Side-chain requirements of an antibody interface with a LysR-type helix-turn-helix protein

A binder at this site had to cover a chemically mixed surface, where hydrophobic side chains on helices and short strands lay among polar groups and arginines. Burying the former risked depriving the latter of water without supplying a partner. The target was an HTH lysR-type domain-containing protein from an unclassified Pseudomonas, and the binder was an antibody Fv. All structures and outcomes described here were computed, and no affinity was measured.

Target sequence: MKTESIKAVSEEEIRLDTNIFSEIDLNLMVTFLVIYEELNVSRTADKLGVTQPAVSNALVRLRAHFNDVLFERTRGGVKPTPRAEVLCNELKPAMNSIQLVLNRDRFIAHQRSEEAT

Starting design: VH: EVQLQESGPSLVKPSQTLSLTCSVTGDSIDDDLWSWIRKFPGNKLEYMGYIDFFGDKLYHPSLKSRISITRDTSKNQYYLQLNSVTTEDTATYYCASQINGVWGAGTTVTVSS VL: DIVLTQSPATLSVTPGDSVSLSCRASQSVSDYLHWYQQKSHESPRLLIKYASQSVSGIPSRFSGSGSGTDFTLSINSVETEDFGMYFCQQVGGSSWTFGGGTKLEIK

Numbering is sequential along each chain and follows no antibody scheme. Binder residues are labelled heavy-chain or light-chain, and unlabelled residues belong to the target. Each variant was made from and compared with the working design, the best obtained up to that point.

Variant 1 combined heavy-chain F53S and F54D in CDR-H2. The first phenylalanine had rested against Leu59, Val60 and Arg63, and the second against Val41, Leu59, Phe71 and Val78, with a backbone hydrogen bond to Arg73. The pair was predicted to impair binding and was dropped. No reliable pose emerged, but small polar side chains would probably cover this hydrophobic patch poorly.

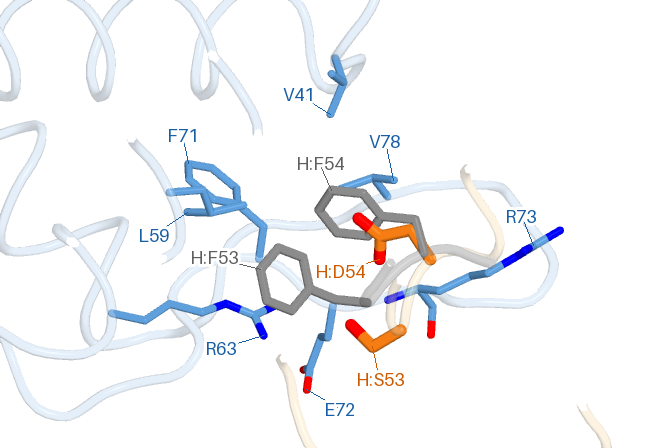
Heavy-chain F53S and F54D, laid onto the earlier design's pose near Val41, Leu59, Arg63 and Phe71, with old side chains gray, new ones orange and target residues blue. Throughout, dashed lines are the polar contacts of just the one model drawn; the text goes by what most predictions agree on, which may be fewer bonds.

Variant 2 carried light-chain D31N, at a CDR-L1 aspartate that formed a salt bridge with Arg61. Predicted affinity decreased, and the aspartate stayed. The variant could not be placed with confidence; since asparagine is similar in size, loss of the charge was the likely cause.

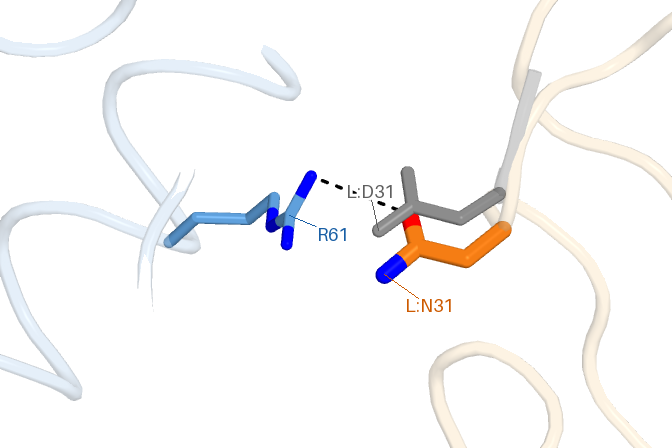
Light-chain D31N beside Arg61.

Variant 3 paired heavy-chain L58F with light-chain Y50W. The leucine had contacted Pro53, while the tyrosine had hydrogen-bonded to Asn57 and lain against Arg61. This variant was predicted to bind far better and became the working design. The phenylalanine kept the Pro53 contact, the tryptophan packed against Asn57 and Arg61 without the hydrogen bond, and the backbone of heavy-chain Lys57 gained a bond to Gln52. Broad aromatic faces plausibly suited both proline and arginine, although neither mutation could be credited alone.

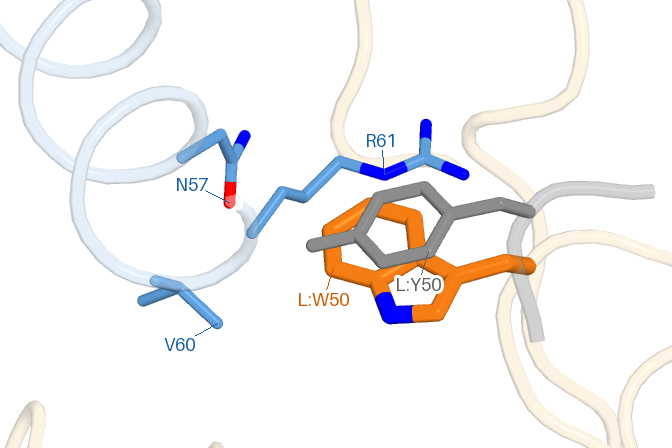
Light-chain Y50W with Asn57, Val60 and Arg61.

In variant 4, heavy-chain K57T replaced the lysine whose backbone bonded to Gln52. The mutation was predicted to be beneficial and was carried forward. Threonine made the same bond, so the contacts did not explain the gain. Removing a positive charge near an arginine-bearing surface may have helped.

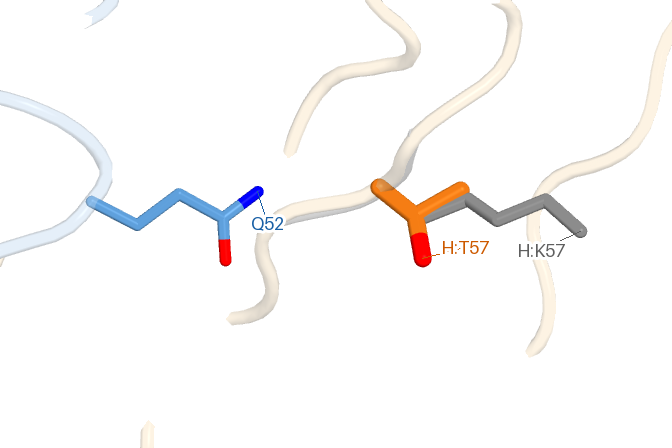
Heavy-chain K57T next to Gln52.

Variant 5 introduced light-chain Y32W, where the tyrosine packed against Asn57. The change was computed to be unfavorable and was not kept. Tryptophan reached Ala54 as well as Asn57, suggesting that extra nonpolar contact was of little use in this polar spot.

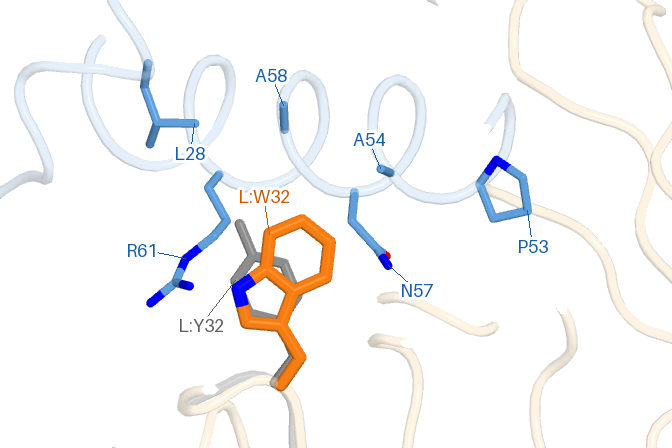
Light-chain Y32W among Pro53, Ala54, Asn57 and Arg61.

Variant 6 changed the same tyrosine through light-chain Y32R and added light-chain G93L, at a CDR-L3 glycine that grazed Thr51. It was predicted to bind worse and was discarded. The new arginine sat close to Arg61, while the leucine only brushed Thr51 and Pro53. Charge repulsion was a plausible cause, though losing the flexible glycine may also have mattered.

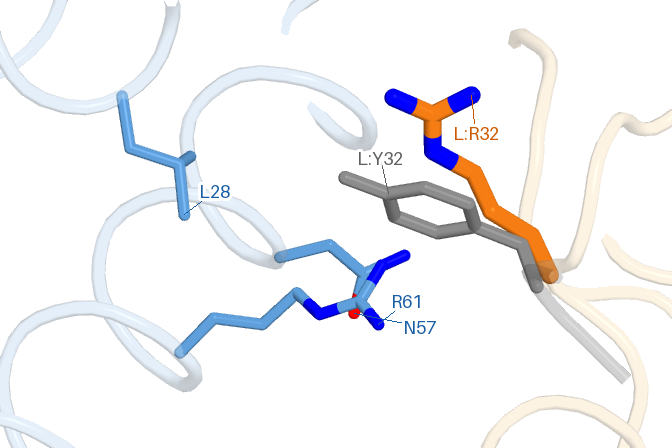
Light-chain Y32R with Leu28, Asn57 and Arg61.

Variant 7 joined heavy-chain F53P, at the ring touching Leu59, Val60 and Arg63, with light-chain D31N, at the salt bridge to Arg61. Predicted affinity decreased sharply, and both mutations were rejected. No dependable pose was obtained. Light-chain D31N had already been unfavorable alone, and proline probably added to the cost by removing the ring and constraining the loop.

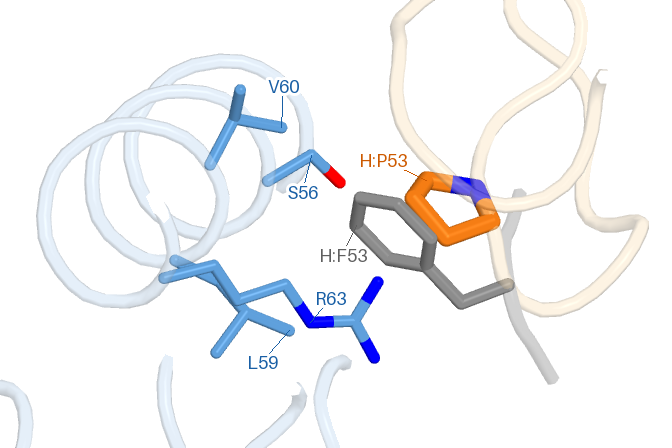
Heavy-chain F53P facing Ser56, Leu59, Val60 and Arg63.

Variant 8 carried heavy-chain D56W, at an aspartate in marginal contact with Val41 and Gln52. It was predicted to be strongly deleterious and was set aside. Tryptophan packed against Asn40 and Ser42, and heavy-chain Phe54 lost its backbone hydrogen bond to Arg73. The bulky ring may have disturbed the seating of CDR-H2.

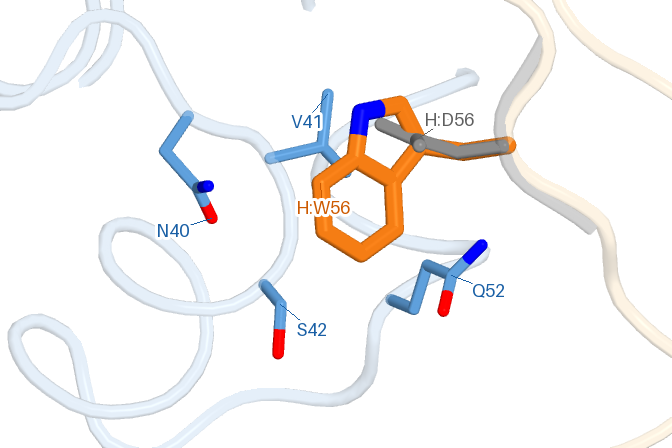
Heavy-chain D56W near Asn40, Val41, Ser42 and Gln52.

In variant 9, heavy-chain F53L replaced the phenylalanine lying across Leu59, Val60 and Arg63. The mutation was predicted to impair binding severely, and the working design was unchanged. The pose was too uncertain to assign contacts. Hydrophobicity alone appeared insufficient here, perhaps because leucine lacks the reach and flat face of the ring.

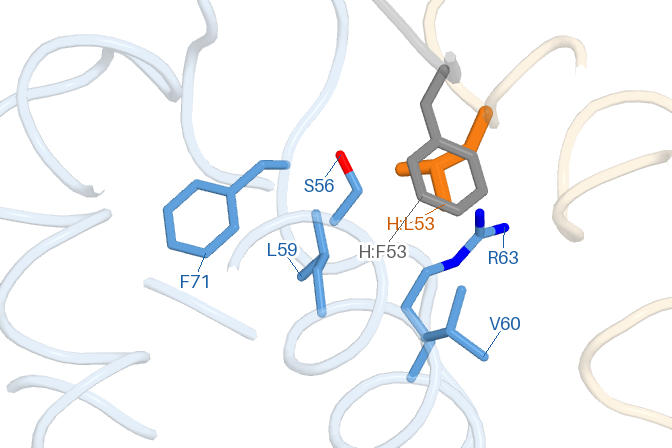
Heavy-chain F53L with Leu59, Val60, Arg63 and Phe71.

Variant 10 introduced light-chain Y32E at the tyrosine resting on Asn57. It was predicted to improve binding and became the working design. Glutamate formed a hydrogen bond to Asn57 and brought negative charge into the neighborhood of Arg61. A preference for an acidic hydrogen-bond acceptor would also fit the earlier results with tryptophan and arginine.

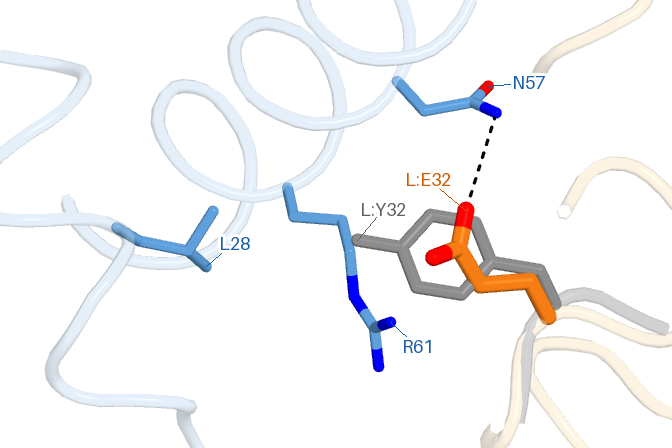
Light-chain Y32E with Leu28, Asn57 and Arg61.

Variant 11 combined heavy-chain F53L with light-chain V91L. The phenylalanine had covered Leu59, Val60 and Arg63, and the valine had met Asn57 through packing and a backbone hydrogen bond. The pair was computed to be highly unfavorable and was dropped. Heavy-chain Leu53 lay against Phe71, Glu72 and Val78 instead, heavy-chain Leu33 lost Val60, and light-chain Leu91 kept only the backbone bond. CDR-H2 seemed to have shifted, with new contacts to Leu39 and Val41 failing to compensate. Heavy-chain F53L, already costly alone, could have accounted for the result.

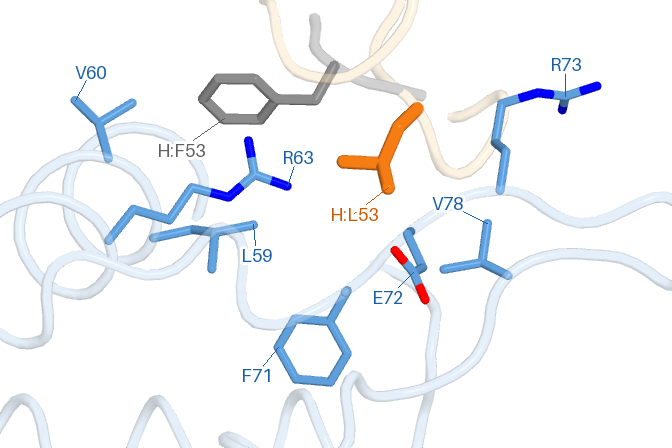
Heavy-chain F53L with Leu59, Val60, Arg63, Phe71, Glu72 and Val78.

Variant 12 carried heavy-chain D30W, at a CDR-H1 aspartate that only skimmed Arg63. Predicted affinity decreased, so the aspartate was retained. Tryptophan packed against Arg73, but heavy-chain Phe54 lost that contact and light-chain Val91 lost its packing with Asn57. The new ring apparently displaced an existing interaction.

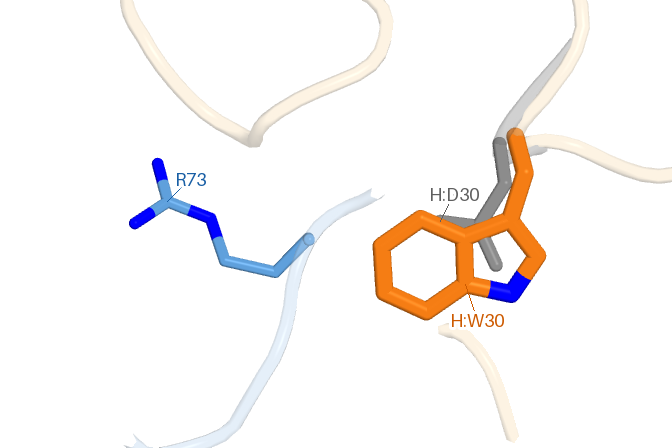
Heavy-chain D30W beside Arg73.

In variant 13, heavy-chain F58L restored the original leucine in place of the ring on Pro53. The reversion was predicted to be deleterious and was not adopted. Leucine touched Gln52 and Pro53, and light-chain Ser94 reached Thr51, while light-chain Val91 no longer packed against Asn57. This suggested that an aromatic ring suited Pro53 better and had contributed to the gain in variant 3.

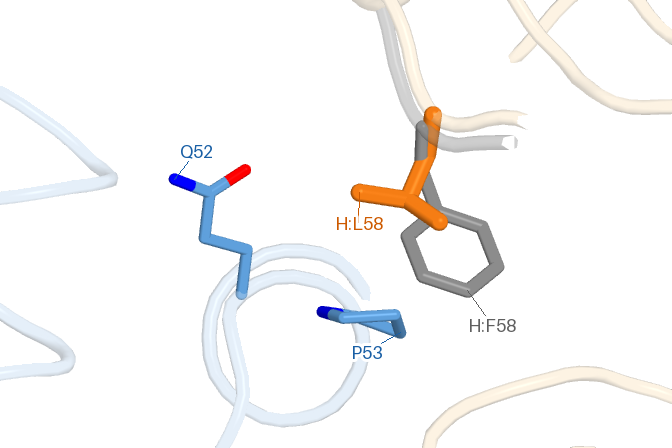
Heavy-chain F58L with Gln52 and Pro53.

Variant 14 introduced light-chain D31R, reversing the charge that paired with Arg61. It was predicted to bind worse and was rejected. The new arginine scarcely contacted Arg61. Light-chain Glu32 took over the salt bridge but gave up its hydrogen bond to Asn57, and packing on Asn57 and Arg73 was also reduced. One carboxylate apparently could not serve both partners.

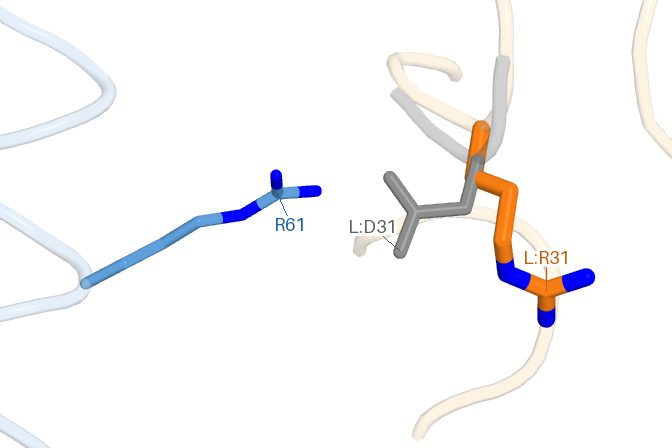
Light-chain D31R beside Arg61.

Variant 15 paired heavy-chain F54N and F58M. The first ring had contacted Val41, Leu59, Phe71, Glu72, Arg73 and Val78, and the second Pro53. Predicted affinity decreased greatly, and neither mutation was kept. Methionine still met Pro53, but asparagine only grazed Val41, Arg73 and Val78. Heavy-chain Phe53 lost Val60, heavy-chain Thr57 lost its bond to Gln52, and light-chain Val91 lost its packing with Asn57. Vacating the hydrophobic patch probably loosened the interface, though the two mutations were not separated.

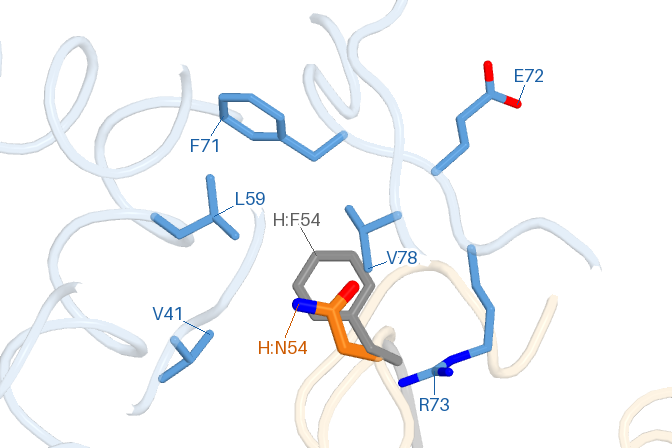
Heavy-chain F54N among Val41, Leu59, Phe71, Arg73 and Val78.

Variant 16 carried heavy-chain F54M alone, at the same ring between Val41, Leu59 and the strand residues. It was computed to be unfavorable and was discarded. Methionine packed only against Phe71 and Val78, with a backbone hydrogen bond to Arg73. A flexible nonpolar chain seemed to fill just part of the space that the ring had occupied.

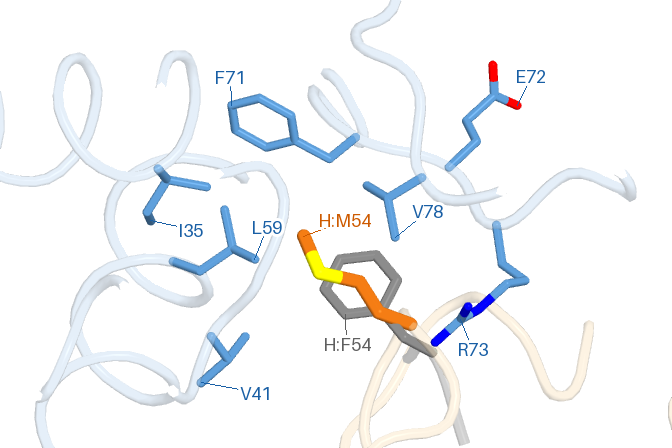
Heavy-chain F54M among Val41, Leu59, Phe71, Arg73 and Val78.

Variant 10 was therefore the best design overall, carrying heavy-chain K57T and L58F and light-chain Y32E and Y50W. It was predicted to bind far better than the starting design, and its interface was modelled with confidence.

Final design: VH: EVQLQESGPSLVKPSQTLSLTCSVTGDSIDDDLWSWIRKFPGNKLEYMGYIDFFGDTFYHPSLKSRISITRDTSKNQYYLQLNSVTTEDTATYYCASQINGVWGAGTTVTVSS VL: DIVLTQSPATLSVTPGDSVSLSCRASQSVSDELHWYQQKSHESPRLLIKWASQSVSGIPSRFSGSGSGTDFTLSINSVETEDFGMYFCQQVGGSSWTFGGGTKLEIK

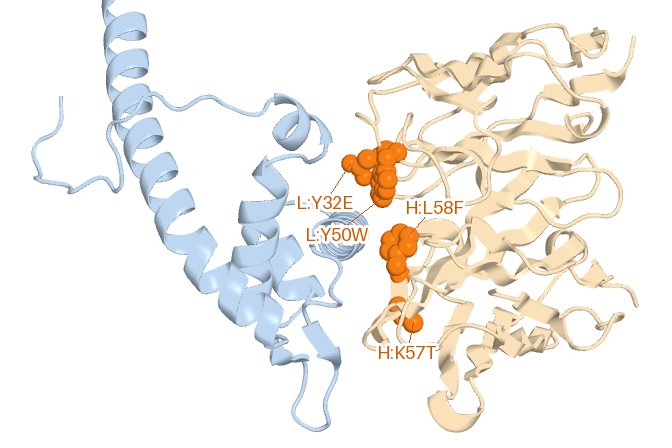
The final complex, with the target pale blue, the binder pale orange and side chains differing from the start as orange spheres.

The predictions favored phenylalanine at three CDR-H2 positions: heavy-chain 53 over Leu59, Val60 and Arg63, heavy-chain 54 against Val41, Leu59, Phe71 and Val78, and heavy-chain 58 on Pro53. Threonine was preferred to lysine at heavy-chain 57, whose backbone bonded to Gln52. Around Asn57 and Arg61, they favored acidic side chains, with light-chain Asp31 making the salt bridge and light-chain Glu32 the hydrogen bond. Light-chain Trp50 packed against both residues, although its benefit was never isolated. Heavy-chain Leu33 and Ile99 on Val60, heavy-chain Tyr50 on Ser56 and light-chain Trp96 on Pro53 contributed contacts but were not varied. The predictions argued against replacing the three phenylalanines with nonaromatic residues, removing negative charge or adding positive charge near Arg61, and placing tryptophan at heavy-chain 30, heavy-chain 56 or light-chain 32, where new contacts came with lower predicted affinity.